# Mutating a nanobody against a Halobacteriales cupin protein

The target is a cupin domain-containing protein from unclassified Halobacteriales.

Target sequence: MSEQASTPQIRRVEDIEYESVGAADGMEKGVLVGEEHGAPNLAIRRFTLAPGGSVPRHTNEIEHEQYVLEGEYVVGIDDTEYTVSAGDTLHIPAGVVHWYRNEGDEQGAFLCAVPTGDDEIKLVE

Starting nanobody, numbered sequentially rather than by an antibody scheme: DVQLQESGGGLVQAGGSLRLSCAASGSISSFSLMGWWRQAPGKEREFVARISRSGSTYLADSVKGRFTISIDSAENTLALQMNRLKPEDTAVYYCFAFNSKTYWGQGTQVTVSS

Backbone model:
């Protein structure tokens, strides 16, 4: 990736491309704005979690800050389960095991802010 | 916008079989997840089965071994094969599809008589 200087960006909702999160059942990720759009330090992503969808236990080398947009679903962080709903905010520290489970018939969705760079998902057992 | 339409519901005796279908107005290969939920009278909607784009399937414990979920690419439909039906399977069955947004069908009634 280029170390491009920042330029102003307006990203329209209809221009956001979503892709499946390969490790998950029923999670899609849209990069709202990030490094490929000229944002040098931070990226904002929107994730959706299908009714009945789930993400297995995993870690990331970077921290994640999340704001819940829609629904009510379970997030596991380390050994504790939390039920989160629209309006809640989460901090998931770097390297901490976490997972998601949406047991309801309402879609879940959250914003996720991360530092730019490689946000590799590392599955655990 | 995506439209989903279920078919194949009806009345069947306990122990019998039914095959539900869900047709989508667009290509079903565009969805990362599709599946079925059901709602019995007086109860909340409950999960039945889902299938991912890669073909991975997951079924609720209450139907595992009796129901099979599949995609028919030639017909552009999602299917639910329901065998050894029980009266407790009586419900309205809803198709859903997901690809950043969730879409629901209108539902089809399945009634299993004892």

Every structure here is computed, as is every verdict on whether a mutation helps, harms or preserves binding; nothing is measured.

## Candidate 1: Y58→L, S100→R, K101→R

With Y58→L, S100→R and K101→R, the nanobody ranks higher than the starting design and becomes the parent, on which further mutations are made. In CDR3, R100 lies against target Y18, as the serine did, and adds a backbone hydrogen bond to target T48, though it brings positive charge near target R46. Position 101 still only grazes target Q107, and position 58 has no lasting contact with either side chain.

Elsewhere, binder L33, R50 and S52 gain contacts with target D25, while binder R45 loses its salt bridge to target D105. The gains may outweigh the electrostatic costs, but no single mutation can be credited.

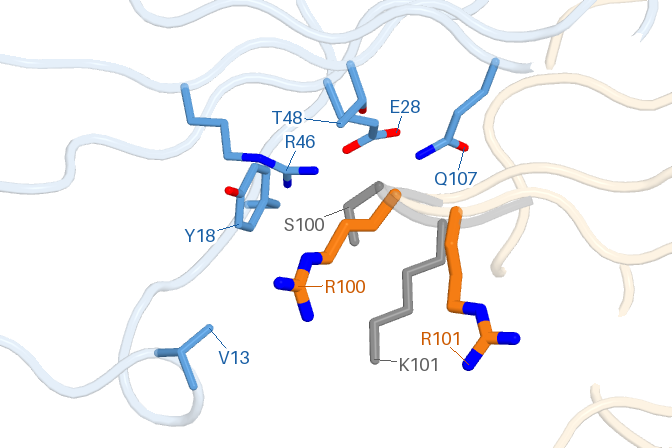
S100→R and K101→R near target Y18, R46, T48 and Q107, with old side chains gray, new ones orange and target residues blue. Throughout, dashed lines are the polar contacts of just the one model drawn; a bond that most other predictions lack is treated as absent in the text.

## Candidate 2: S52→A, S56→N, N99→R

S52→A, S56→N and N99→R improve predicted binding and are carried forward. Both CDR2 mutations border target D25. A52 gives up serine's hydrogen bond but stays in contact, while the longer N56 keeps its hydrogen bond and adds packing. In CDR3, residue 99 remains at the fringe of target E28. Binder F96 now meets target P51, and the close approach of binder R100 to target R46 disappears, so a snugger fit and less repulsion may both contribute.

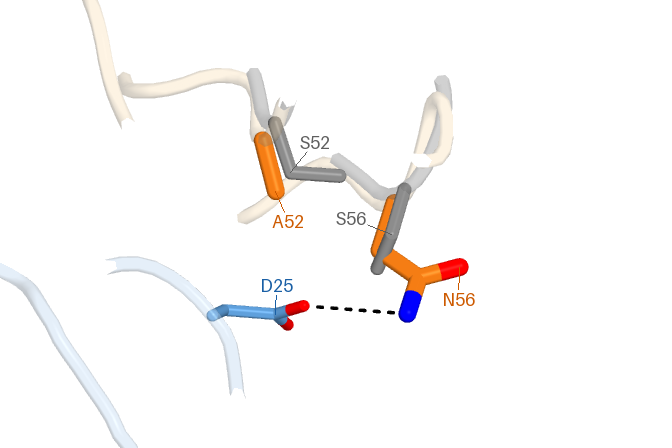
S52→A and S56→N around target D25.

## Candidate 3: S32→G, R99→S, R101→K

The combination of S32→G, R99→S and R101→K ranks lower, so the parent stays. In CDR1, S32 rests against target E28 and hydrogen-bonds to it. Glycine has no side chain to do either and merely brushes target G26. Binder positions 99 and 101 stay peripheral. Losing the E28 contact is the most visible change, although these mutations do not isolate it as the cause.

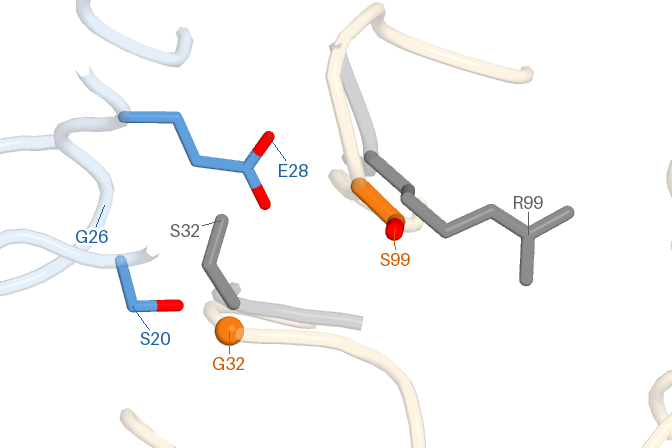
S32→G and R99→S with target S20, G26 and E28.

## Candidate 4: S32→D, N56→S, R100→S

After S32→D, N56→S and R100→S, predicted binding is essentially unchanged, and the parent is kept. D32 puts a negative charge beside target E28 in place of a hydrogen bond. S56 nearly lets go of target D25, and S100 loses both the contact with target Y18 and the backbone hydrogen bond that the parent now makes to E28.

These changes look costly, but binder L33 and W37 gain packing against target G52, as does binder F47 against target E103. The interface may be compensating by redistributing its contacts.

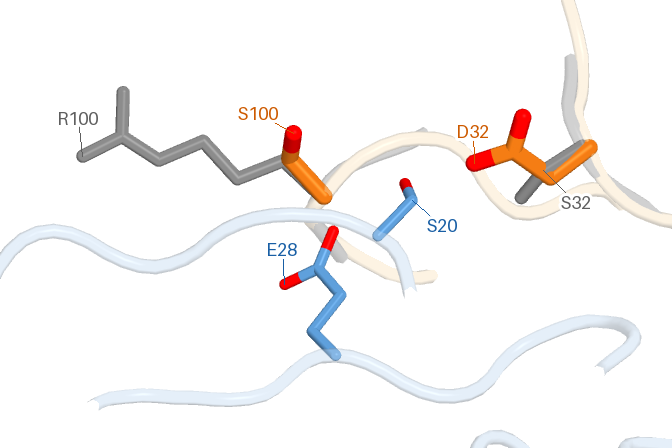
R100→S and S32→D near target S20 and E28, with the old binder laid onto the new pose.

## Candidate 5: M34→V, R53→K, T102→S

M34→V, R53→K and T102→S give a candidate that ranks higher and takes over as parent. Residue 34 in CDR1 has no stable target contact before or after. K53 in CDR2 loses arginine's hydrogen bond to target S20, and S102 in CDR3 loses threonine's packing against target P51 and its hydrogen bonding to Q107.

In exchange, binder S54 gains a hydrogen bond to target D25 and binder F98 reaches P51. These indirect gains may matter, since the contacts of the mutated residues do not explain the improvement.

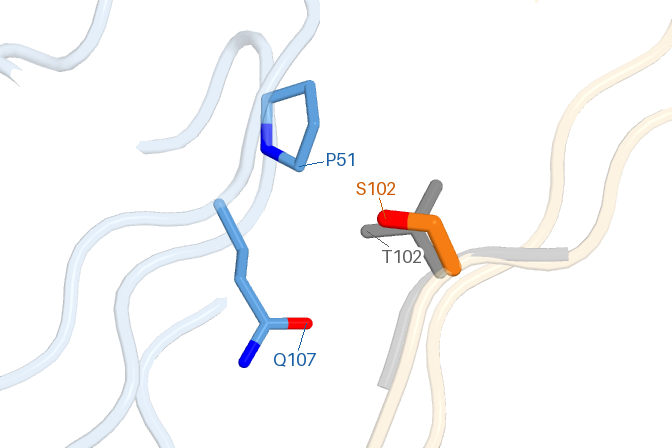
T102→S beside target P51 and Q107.

## Candidate 6: N56→K, R100→M, R101→K

N56→K, R100→M and R101→K reduce predicted binding and are dropped. K56 trades asparagine's hydrogen bond to target D25 for a salt bridge. M100 preserves the contact with target Y18 and the backbone bond to E28, and K101 stays marginal. The contacts offer no clear reason for the decline. They do show that a new salt bridge is no guarantee of progress: in general, it must repay the cost of stripping water from the charged groups.

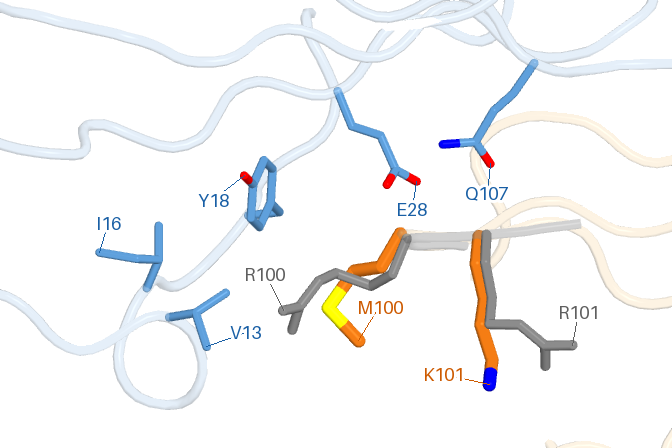
R100→M and R101→K near target Y18, E28 and Q107.

## Candidate 7: R50→K, F96→R, S102→R

With R50→K, F96→R and S102→R, the candidate ranks far lower and is set aside. It cannot be placed reliably on the target, so only the parent's contacts can guide an explanation.

There, R50 in CDR2 forms a salt bridge with target D25 and hydrogen-bonds to the target's G52 backbone and the target's S54. Lysine keeps the charge but lacks the broad guanidinium group that can serve several partners. F96→R also puts a charge where an aromatic ring met target P51. Either could be damaging, and a bulky R102 may add to the trouble.

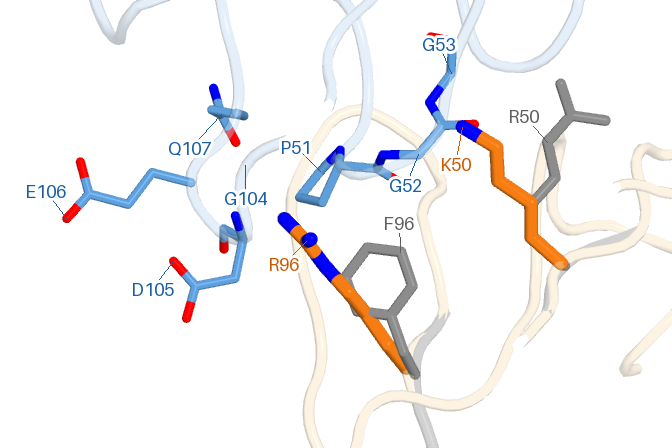
R50→K and F96→R near target P51, G52 and D105, with the variant laid onto the parent's pose.

## Candidate 8: L58→G, R99→D, R101→K

L58→G, R99→D and R101→K leave the ranking about level, and the parent remains. The original residues only skim target G52, E28 and Q107, respectively, and their replacements make no persistent contact. That peripheral placement may be why even a charge reversal at 99 is tolerated. Binder S32 loses its hold on E28, while binder W37 gains contacts with target G52 and the G104 backbone, another possible case of compensation.

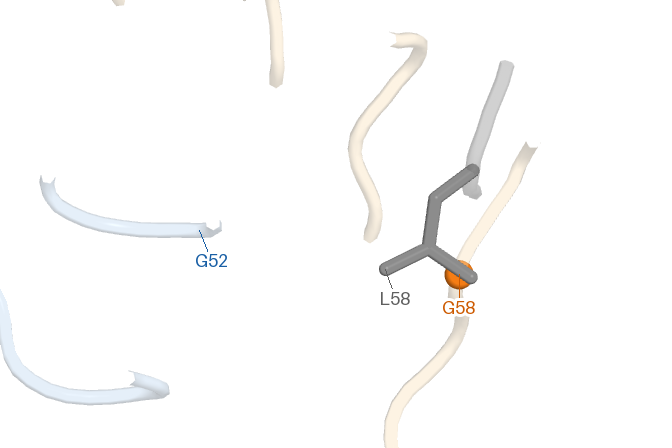
L58→G beside target G52.

## Candidate 9: S32→T, R100→N

S32→T and R100→N improve predicted binding, making this the new parent. T32 keeps serine's contacts with target E28, adds a hydrogen bond to target S20 and settles against target G26. Threonine retains the hydroxyl and brings a methyl group, which plausibly suits the exposed backbone of a glycine. N100 gives up target Y18 but keeps the backbone bond to E28. The new contacts point toward T32, though neither mutation is tested alone.

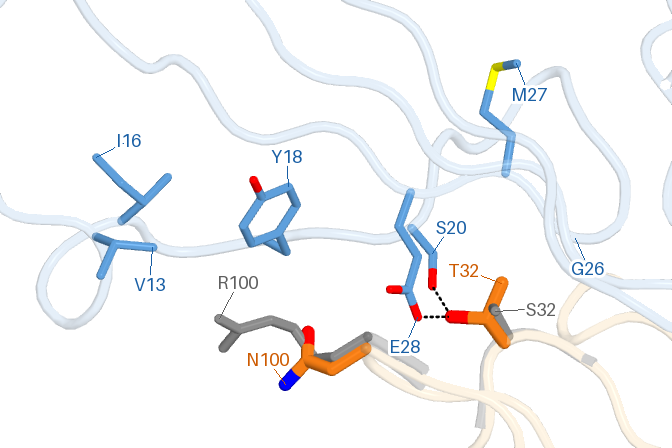
S32→T and R100→N with target Y18, S20, G26 and E28.

## Candidate 10: A52→H, F98→I

Under A52→H and F98→I, predicted binding is sharply reduced, and neither is kept. No dependable model of the complex emerges. In the parent, F98 in CDR3 spreads across target E28, T48, A50, P51 and Q107. Isoleucine is also hydrophobic, but its smaller, branched shape probably cannot cover the same surface. Histidine may also crowd target D25, which binder A52 already touches.

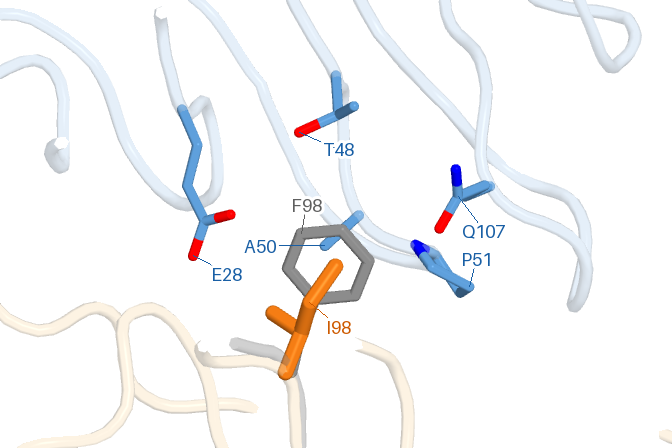
F98→I among target E28, T48, A50, P51 and Q107, with the variant laid onto the parent's pose.

## Candidate 11: L33→T, S54→R

The pair L33→T and S54→R ranks far below the parent and is discarded. L33 in CDR1 makes nonpolar contact with target G26 and A50, which the shorter, more polar threonine hardly reaches. Binder R54 bonds to the backbone of target G22 instead of to D25, despite its complementary charge, and binder N56 loses its packing against D25. A loosening of both CDR1 and CDR2 is the likely explanation.

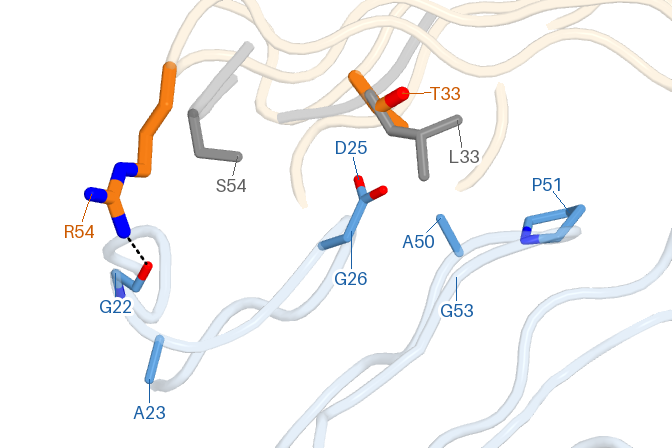
L33→T and S54→R near target G22, D25, G26 and A50.

## Candidate 12: S54→I, F96→P, R101→D

S54→I, F96→P and R101→D greatly reduce predicted binding, so the parent stands. The variant's position on the target is uncertain. Isoleucine cannot reproduce the hydrogen bond from binder S54 to target D25. Proline at 96 removes the aromatic ring next to target P51 and may distort the base of CDR3. The charge reversal at 101 affects only a faint contact, but its share cannot be separated.

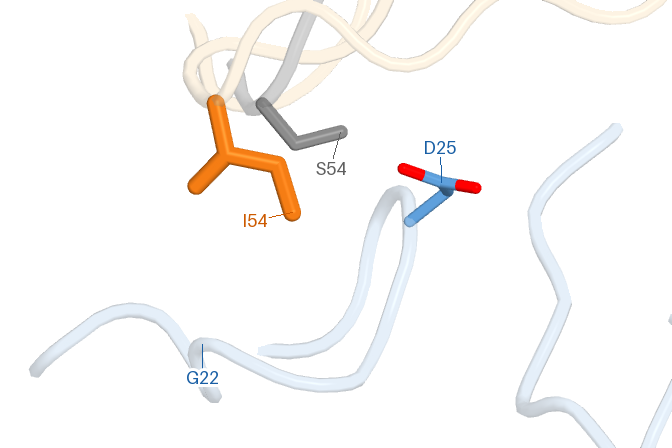
S54→I beside target G22 and D25.

## Candidate 13: L58→F, F96→Y, R99→P

Carrying L58→F, F96→Y and R99→P, this candidate ranks much lower and is not retained. It yields no trustworthy bound arrangement. Tyrosine adds only a hydroxyl to the ring that meets target P51, but that group needs room and a polar partner. Binder positions 58 and 99 make little contact in the parent, yet a larger ring could crowd target G52, and proline could bend the backbone next to binder F98.

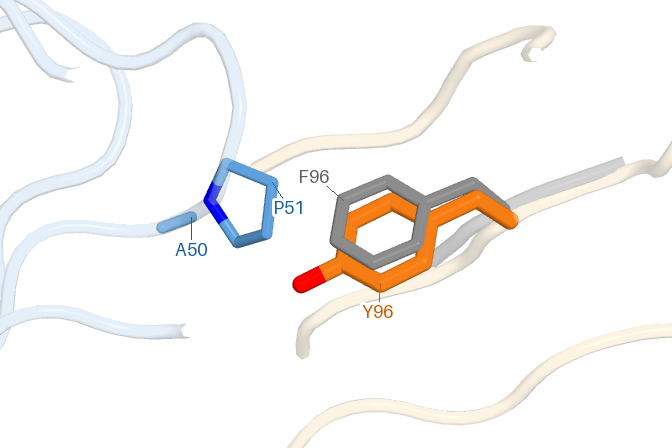
F96→Y beside target A50 and P51.

## Candidate 14: N56→Y, F98→R

With N56→Y and F98→R, predicted binding falls steeply, and the parent is kept. Again the complex cannot be modelled with confidence. Arginine brings a flexible, charged side chain to a patch that includes nonpolar target A50 and P51, and tyrosine replaces a compact partner of target D25 with a bulky ring. Together with candidate 10, this suggests that F98 is hard to replace, although both candidates also alter CDR2.

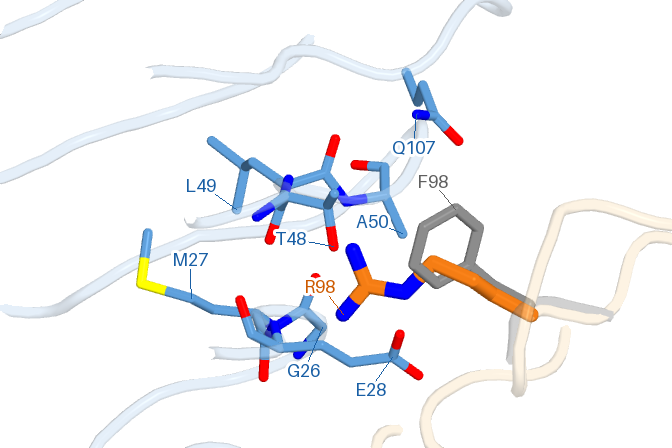
F98→R near target E28, T48, A50 and Q107, with the variant laid onto the parent's pose.

## Candidate 15: L58→E, R99→D, N100→G

L58→E, R99→D and N100→G leave predicted binding about unchanged and are not adopted. The acidic residues at 58 and 99 make little or no contact. The backbone at 100 switches its hydrogen bond from target E28 to Q107, an interaction that needs no side chain. Binder S102 also gains hydrogen bonding to Q107, perhaps offsetting the packing that binder F98 loses at target E28 and P51.

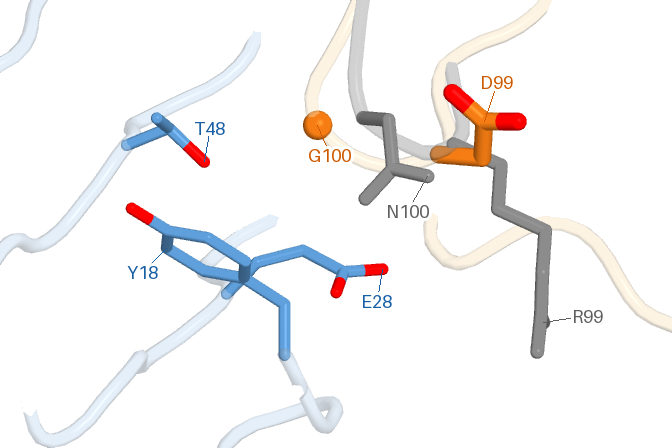
N100→G and R99→D near target Y18, E28 and T48.

## Candidate 16: L33→P, S54→N, N100→M

L33→P, S54→N and N100→M rank far lower together and go no further. The nanobody shifts on the target, with P33 meeting target G52 and G53 where leucine met G26 and A50. Binder N54 loses target D25, M100 loses the backbone bond to target E28, and even the unmutated T32 loses its hydrogen bonds. Since M100 keeps that backbone bond in candidate 6, a reshaping of CDR1 by proline is a plausible source of the shift.

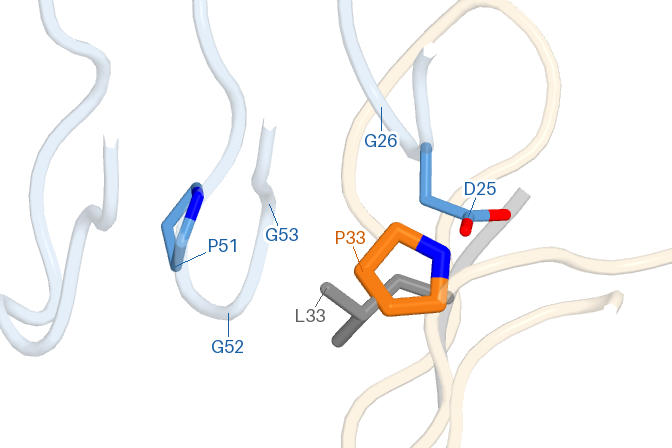
L33→P with target G26, G52 and G53, with the old binder laid onto the new pose.

## Candidate 17: T32→N, V34→M, R101→K

T32→N, V34→M and R101→K strongly reduce predicted binding, leaving the parent in place. N32 keeps a hydrogen bond to target S20 but loses threonine's contacts with G26 and E28. Binder L33, F47 and F98 also lose packing against target A50, G52 and P51, respectively. Neither M34 nor K101 holds onto the target, though restoring methionine could alter how CDR1 is supported from within.

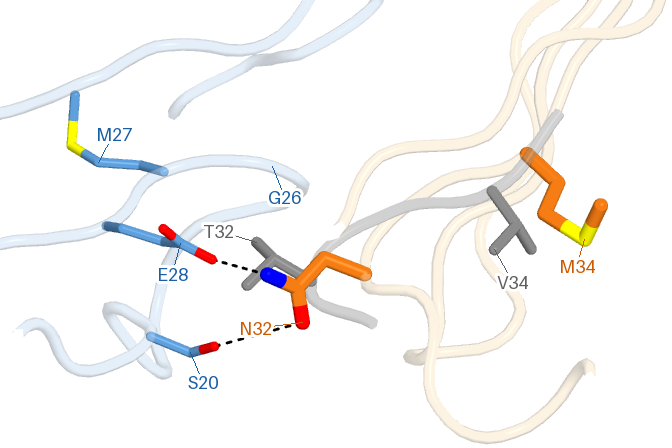
T32→N and V34→M near target S20, G26 and E28.

## Candidate 18: T32→N, A52→S, T57→I

The candidate with T32→N, A52→S and T57→I ranks lower, and its mutations are dropped. Here N32 stays against target G26 and E28 but hydrogen-bonds to the G26 and M27 backbone instead of to S20 and E28. Binder S52 regains a hydrogen bond to target D25 as binder S54 loses its own, and residue 57 remains out of contact. Binder L33 again parts from target A50, suggesting that asparagine at 32 may unsettle its neighbor.

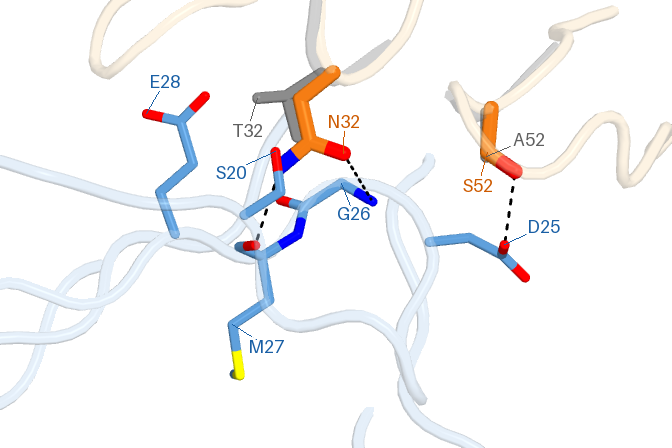
T32→N and A52→S with target S20, D25, G26, M27 and E28.

## The resulting design

Candidate 9 is the best overall, ranking far higher than the start with a confidently predicted interface. It carries S32→T, M34→V, S52→A, R53→K, S56→N, Y58→L, N99→R, S100→N, K101→R and T102→S.

Final sequence: DVQLQESGGGLVQAGGSLRLSCAASGSISSFTLVGWWRQAPGKEREFVARIAKSGNTLLADSVKGRFTISIDSAENTLALQMNRLKPEDTAVYYCFAFRNRSYWGQGTQVTVSS

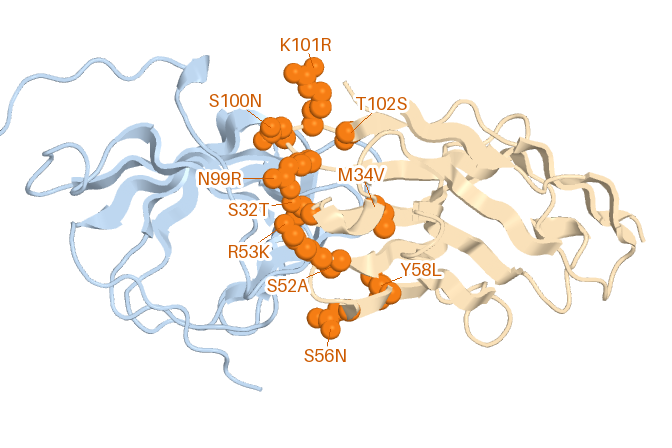
The whole final complex, with the target pale blue, the binder pale orange and side chains that differ from the start as orange spheres.

## What this target wants from a binder

The predictions favor a hydrophobic center, with binder L33, F96 and F98 covering the surface around target G26, A50 and P51. Framework residues W37, F47 and W104 extend the contact to target G52, G104 and D105, and binder R45 forms a salt bridge with D105; these framework positions are never mutated here.

Around target D25, the models favor binder R50 accompanied by compact side chains: alanine at 52, and hydrogen-bonding serine and asparagine at 54 and 56. At binder position 32 they favor threonine, which links target S20, G26 and E28. Position 100 contributes through its backbone, and positions 58 and 99 accept varied residues, including acidic ones.

Because mutations always come in groups, each preference is an inference. The predictions argue against replacing binder L33, R50, S54, F96 or F98, putting asparagine at 32, introducing proline into the binding loops, or crowding target D25 with larger side chains, even positively charged ones.